Mutating a nanobody against a DUF2493 domain-containing protein

Target, a DUF2493 domain-containing protein from Bacillota: MQVVIVGSRDSRELTVDDLIQMIPLNCTRLISGGAEGVDQLARQAAETLGIPLTEYLPDYETYGRRAPLVRNSQIIAEADLVLAFWDMSSHGTAHTITECIRRRIPVKVIDLKQLHS

Starting nanobody, numbered sequentially along the chain like the target: DVQLVESGGGLVQPGGSLRLSCAASESIAGIDTLAWYRQGPGEQRELVAVIDDDGNPWYADSVKGRFTISRDNAKNMVYLLMSNLRPEDTAVYYCNRLGAEPWGQGTQVTVSS

Predicted complex (target, then binder):
Amino acid sequence: MQVVIVGSRDSRELTVDDLIQMIPLNCTRLISGGAEGVDQLARQAAETLGIPLTEYLPDYETYGRRAPLVRNSQIIAEADLVLAFWDMSSHGTAHTITECIRRRIPVKVIDLKQLHS
Amino acid sequence: DVQLVESGGGLVQPGGSLRLSCAASESIAGIDTLAWYRQGPGEQRELVAVIDDDGNPWYADSVKGRFTISRDNAKNMVYLLMSNLRPEDTAVYYCNRLGAEPWGQGTQVTVSS
Repeated sequence: MQVVIVGSRDSRELTVDDLIQMIPLNCTRLISGGAEGVDQLARQAAETLGIPLTEYLPDYETYGRRAPLVRNSQIIAEADLVLAFWDMSSHGTAHTITECIRRRIPVKVIDLKQLHS
Repeated sequence: DVQLVESGGGLVQPGGSLRLSCAASESIAGIDTLAWYRQGPGEQRELVAVIDDDGNPWYADSVKGRFTISRDNAKNMVYLLMSNLRPEDTAVYYCNRLGAEPWGQGTQVTVSS
């Protein structure tokens, strides 16, 4: 199964071990946006688990300031499951959750504020 | 600015049902996603259910199969039908647009024998 990792940039309370525990055992590929925060942890998780990572970087030349939103819409299209690490306020992550619901893509929302508090 | 007011909470026994209502001050027809959240005693707020503008729902694993979210754009209402209630469902329930502030006062649901 292909698992997409999306999340808020401020992920200081999330660890690589936390992320690994949430990844299904039948995961064969991780997909992320290649940014800082949660995306950096996805890279570390893929290395630790020994599975491929595909990163989708924003295409600013084509989409300008909309590039991160377009990128997020593109990566969820490949997902069997989306793990959304959300601080309950980030608009970018909220938009991605909305897209998953609209397209009937399975999404699990993880509340970053409750992980270790 | 759309304002959302929650109601329909109360005291119910385990296994019981309640329907929560969320009344909007303006039309909700243009709002992409509306959500129910809850906050239990000493806990932070958590996302419970979401409904998009086409009526597609999403549910947290803890309530899937027991709760049903719906929206009525003609009445500017969002509903949460809660069935087979458990003590751990005890919380203040909030309605909001997904990812938005501010929060209303919420409506208290208490599941207790």

All structures and binding effects described here are predictions from modelled interfaces, not measurements.

Design 1. L98P is predicted to give a far poorer binder than the starting design, which remains the current lead. Leu98, in the binder's CDR3, rests against a hydrophobic patch formed by the target's Trp86, Ala94 and Ile97. With proline, no reliable complex is obtained. Proline has a shorter reach and restricts the backbone, so it may both uncover the patch and distort the loop.

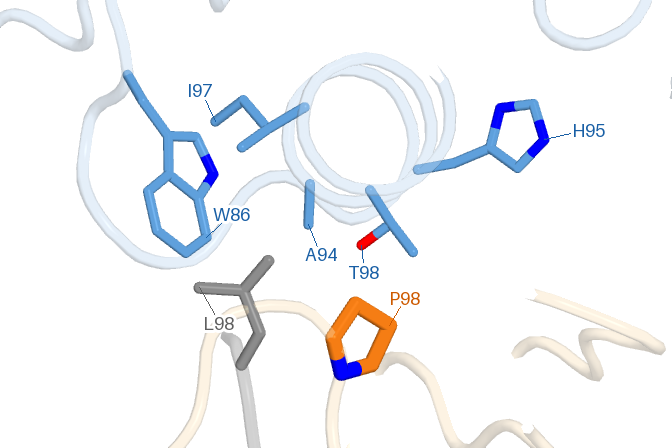
L98P beside target Trp86, Ala94, His95, Ile97 and Thr98, with the old side chain in gray, the new one in orange and target residues in blue. Here and below, any dashes link polar atoms that lie close in one sampled model; a bond that most other predictions lack is treated as absent in the text.

Design 2. Here T33A is examined. Predicted binding is greatly enhanced, and this design becomes the current lead. Thr33, in CDR1, touches the target's helical Thr98 and forms a hydrogen bond with it. Alanine keeps the contact but gives up the bond. A hydrogen bond at an interface must repay the cost of stripping water from its partners, and this one perhaps does not. The smaller side chain may also sit more easily against the helix.

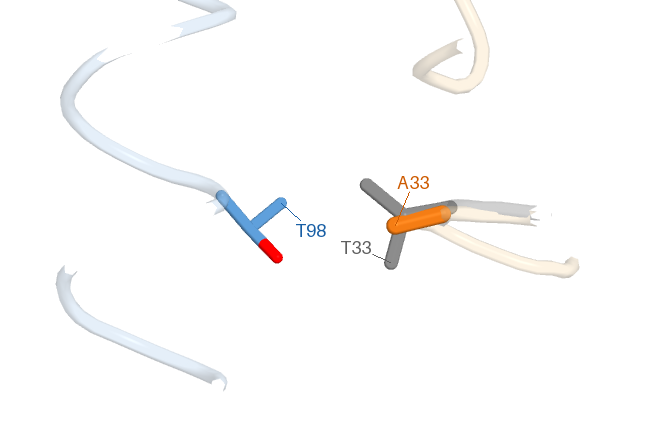
T33A beside target Thr98.

Design 3. With N56G, predicted binding deteriorates sharply relative to the current lead, and the mutation is dropped. Asn56, in CDR2, lies against the target's Ile101 and hydrogen-bonds to Arg104 in a nearby loop. The glycine variant cannot be placed on the target with confidence. Glycine has no side chain to make either interaction, and its flexibility may loosen CDR2 as well.

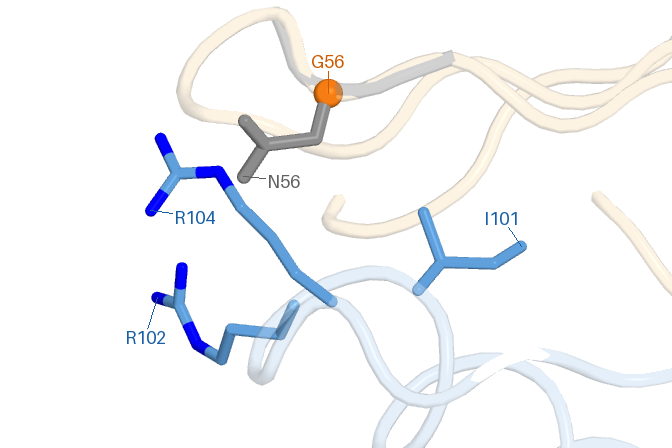
N56G, laid onto the earlier design's pose, with target Ile101, Arg102 and Arg104.

Design 4. P57V is predicted to bind far more loosely than the current lead and is set aside. Pro57, in CDR2, only grazes the target's Ile101, yet the valine variant has no dependable binding arrangement. So faint a contact does not explain the loss. One possibility is that the rigid proline positions its neighbours in the binder, Asn56 and Trp58, both of which engage the target.

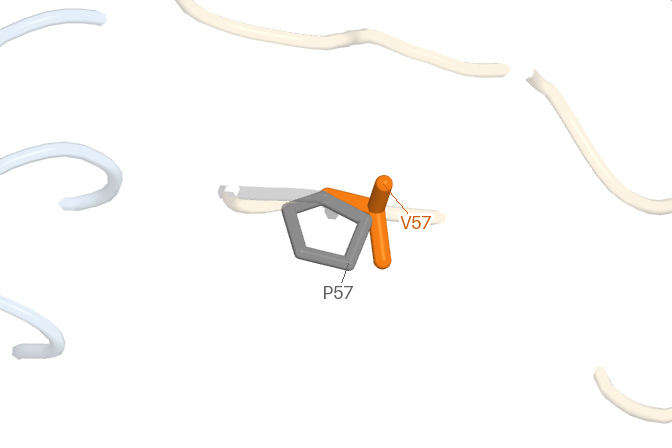
P57V, with no target residue close enough to be drawn.

Design 5. D32Y is expected to be a far poorer binder than the current lead, which stands. Asp32, in CDR1, touches the target's Thr98 in the lead, and in the starting design it forms a salt bridge with Arg102. With tyrosine, the modelled complex becomes uncertain. A bulky, uncharged ring may be hard to fit against this helix, and it cannot balance the arginine's positive charge.

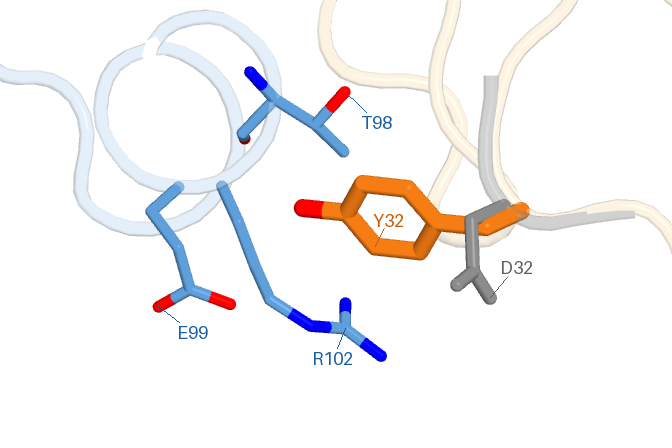
D32Y, laid onto the earlier design's pose, with target Thr98, Glu99 and Arg102.

Design 6. Next, D52E is examined. Predicted binding is greatly diminished, so the current lead is retained. Asp52, in CDR2, sits against the target's Ile101, whereas the glutamate variant finds no convincing placement. The charge is the same, which points to length as the problem. An extra methylene may crowd the site or push the carboxylate against nonpolar surface.

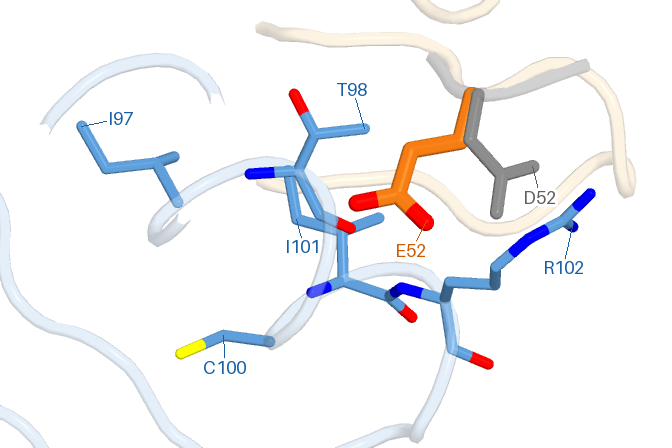
D52E, laid onto the earlier design's pose, with target Ile97, Thr98, Cys100, Ile101 and Arg102.

Design 7. With D54N, predicted binding improves, and the design becomes the current lead, now carrying T33A and D54N. Asp54, in CDR2, only brushes the target's Arg102, and asparagine makes no consistent contact with the target, so the contacts do not account for the gain. The binder has aspartates in a row at 52, 53 and 54, and neutralizing one may ease repulsion within the loop.

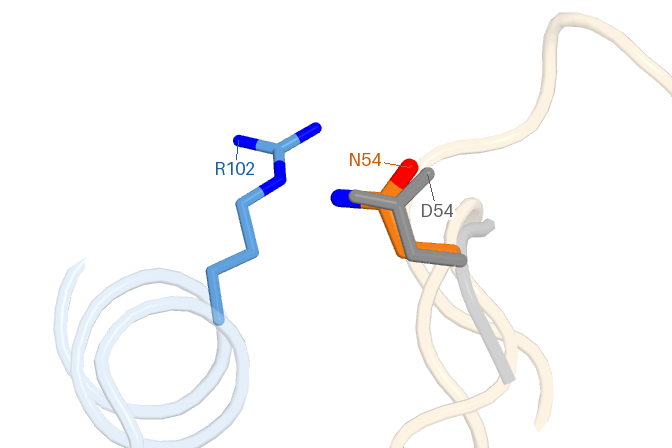
D54N near target Arg102.

Design 8. N56Q is predicted to bind more loosely than the current lead and is not kept. Asn56 both touches the target's Ile101 and hydrogen-bonds to Arg104. Glutamine preserves the bond and lies along Arg104, but it loses contact with Ile101. Taken with the glycine result, this suggests that the position needs an amide short enough to serve both target residues at once.

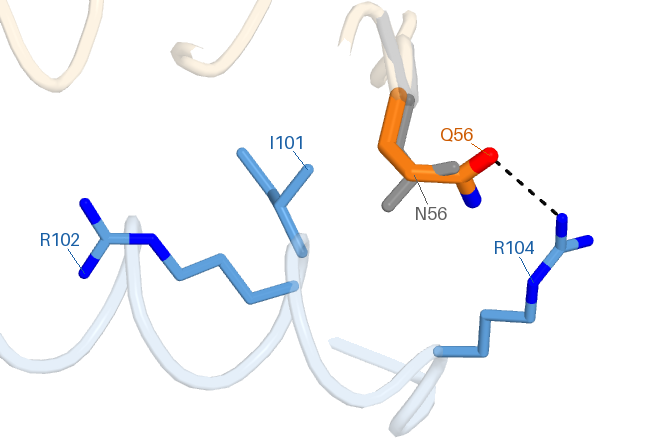
N56Q beside target Ile101, Arg102 and Arg104.

Design 9. The reversion A33T is predicted to be a far poorer binder than the current lead, so alanine stays. Both side chains touch the target's Thr98, and threonine restores the hydrogen bond to it. Meanwhile, the binder's Asp32 loses its close contact with Arg102. The preference for alanine thus holds with or without D54N, and it shows that an added hydrogen bond need not make a better design.

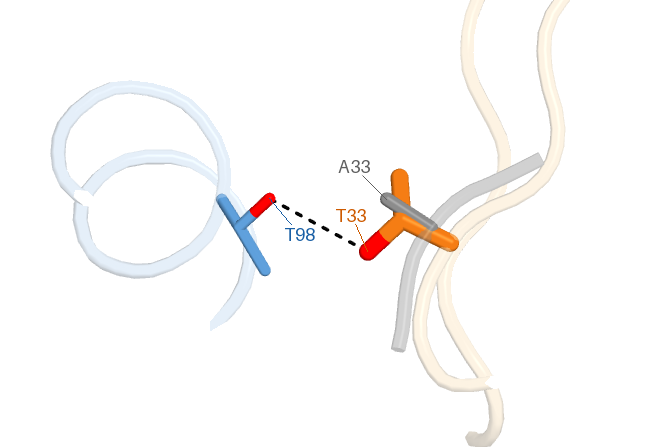
A33T beside target Thr98.

Design 10. Here D52A is examined. Predicted binding is enhanced, and the mutation joins T33A and D54N in the current lead. Asp52 lies against the target's Ile101 and Arg102, while alanine touches only Ile101. The binder's Asn54 now settles against Arg102 and hydrogen-bonds to its backbone. Elsewhere in the binder, Asp32 shifts its packing from Arg102 to Thr98, and Gln44 loses a backbone hydrogen bond to the target's Gln114. Since glutamate fares badly here, a small nonpolar group seems the best match for Ile101, and it may let the loop seat more closely.

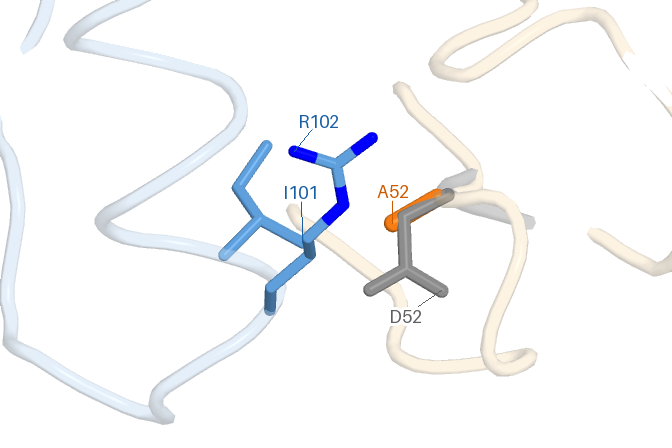
D52A beside target Ile101 and Arg102.

Design 11. With D32E, predicted binding persists essentially unchanged, and the current lead keeps its aspartate. Asp32 touches the target's Thr98 and forms a salt bridge with Arg102. Glutamate maintains the salt bridge and rests against Arg102 in place of Thr98. Given the tyrosine result, negative charge appears to matter more here than exact length.

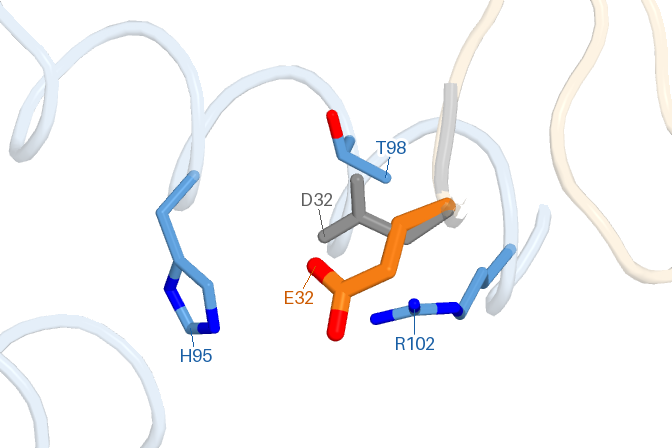
D32E beside target His95, Thr98 and Arg102.

Design 12. L98W is expected to bind far more loosely than the current lead and is discarded. Like leucine, tryptophan contacts the target's Trp86, Ala94 and Ile97, and it adds a hydrogen bond to the target's Thr98. These contacts alone do not explain the loss. The large, rigid ring may fit the patch only at the cost of strain.

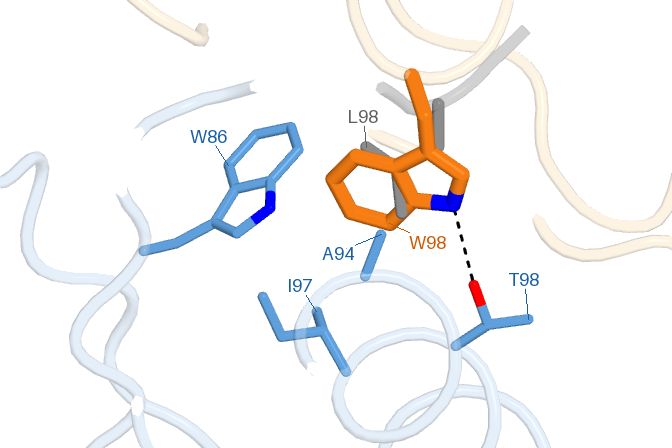
L98W beside target Trp86, Ala94, Ile97 and Thr98.

Design 13. D53Y is predicted to be a far poorer binder than the current lead, which is kept. Asp53, in CDR2, forms a salt bridge with the target's Arg102, and with tyrosine no trustworthy complex emerges. As at binder position 32, an aromatic ring seems a poor replacement for a carboxylate facing this arginine, although lost charge and added bulk cannot be separated.

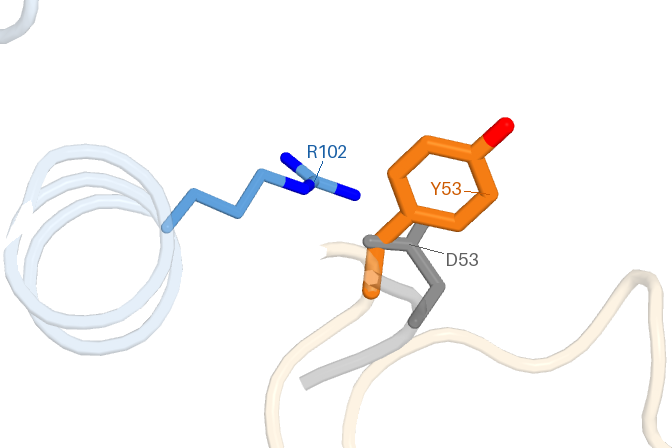
D53Y, laid onto the earlier design's pose, with target Arg102.

Design 14. Now L98A is examined. Predicted binding is diminished, and the current lead stands. Where leucine covers the target's Trp86, Ala94 and Ile97, alanine only skims Ala94 and Thr98. The binder's Gln44 regains its backbone hydrogen bond to Gln114, but Asp32 loses its salt bridge with Arg102. Alanine, useful at binder positions 33 and 52, appears too small to fill this site.

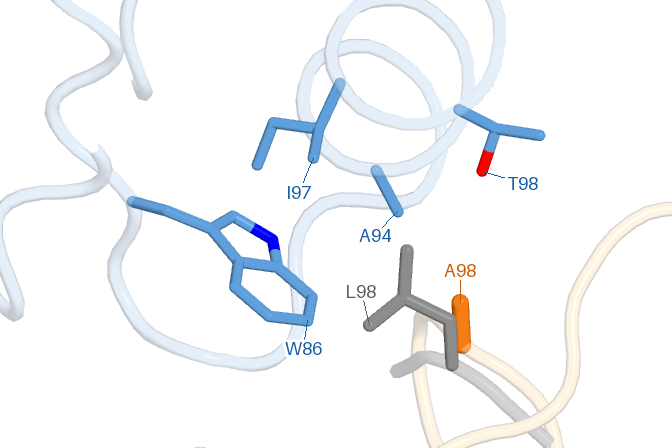
L98A beside target Trp86, Ala94, Ile97 and Thr98.

Design 15. With L98D, predicted binding deteriorates relative to the current lead, and the mutation is not adopted. Aspartate gives up leucine's contacts with the target's Trp86, Ala94 and Ile97 and instead hydrogen-bonds to His91. The salt bridge from the binder's Asp32 to Arg102 again disappears. The new polar contact apparently cannot make up for these losses, as expected for a charged group at a hydrophobic patch.

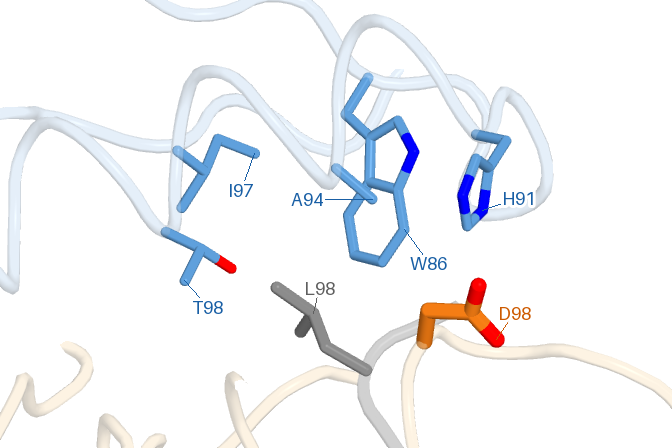
L98D beside target Trp86, His91, Ala94, Ile97 and Thr98.

Design 16. L98I is practically indistinguishable from the current lead in predicted binding, so leucine is retained. Isoleucine reaches the same target residues, Trp86, Ala94 and Ile97, although the binder's Ala52 loses contact with Ile101. Of the replacements tried here, only this one shares leucine's size and aliphatic character, which suggests that the patch selects for both.

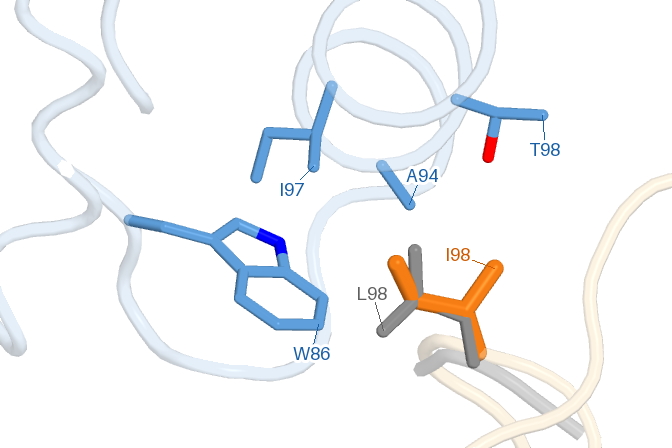
L98I beside target Trp86, Ala94, Ile97 and Thr98.

The best design overall is Design 10, which carries T33A, D52A and D54N. Its interface is modelled with confidence, and it is predicted to bind far better than the starting nanobody.

Final sequence: DVQLVESGGGLVQPGGSLRLSCAASESIAGIDALAWYRQGPGEQRELVAVIADNGNPWYADSVKGRFTISRDNAKNMVYLLMSNLRPEDTAVYYCNRLGAEPWGQGTQVTVSS

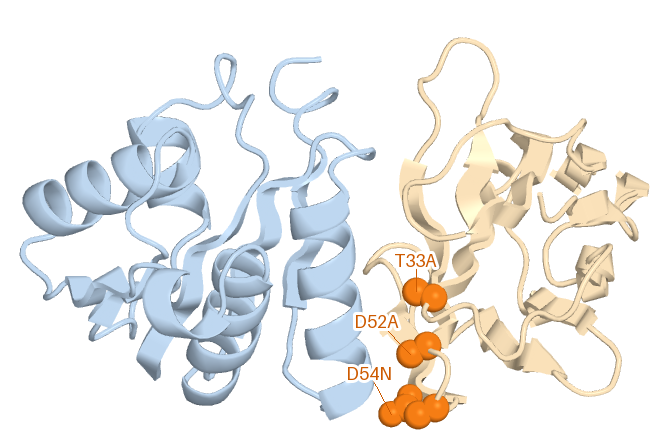
The whole final complex, with the target in pale blue, the binder in pale orange and the side chains that differ from the start as orange spheres.

The predictions favor a binder that fits closely along the target helix running through Ala94, Ile97, Thr98, Ile101 and Arg102. At binder position 98, they favor leucine or isoleucine to cover the target's Trp86, Ala94 and Ile97. Alanine suits binder positions 33 and 52, facing Thr98 and Ile101 respectively. Around the target's Arg102, the preferred arrangement is aspartate or glutamate at binder position 32, aspartate at 53 and neutral asparagine at 54. The binder's Asn56 bridges Ile101 and Arg104, and Pro57 is best left in place. The binder's Val50 and Trp58 also cover Ile101, with Trp58 reaching Val109 and the backbone of Val107, while framework residues Tyr37, Gln44 and Arg45 meet the target's Met88 or Gln114. None of these supporting positions is tested by mutation.

The predictions disfavor bulky aromatic rings at binder positions 32, 53 and 98, threonine at 33, acidic side chains at 52, and glycine or glutamine at 56. Proline, alanine and aspartate are also poor choices at 98. Overall, they favor side chains of well-matched size and charge over extra hydrogen bonds.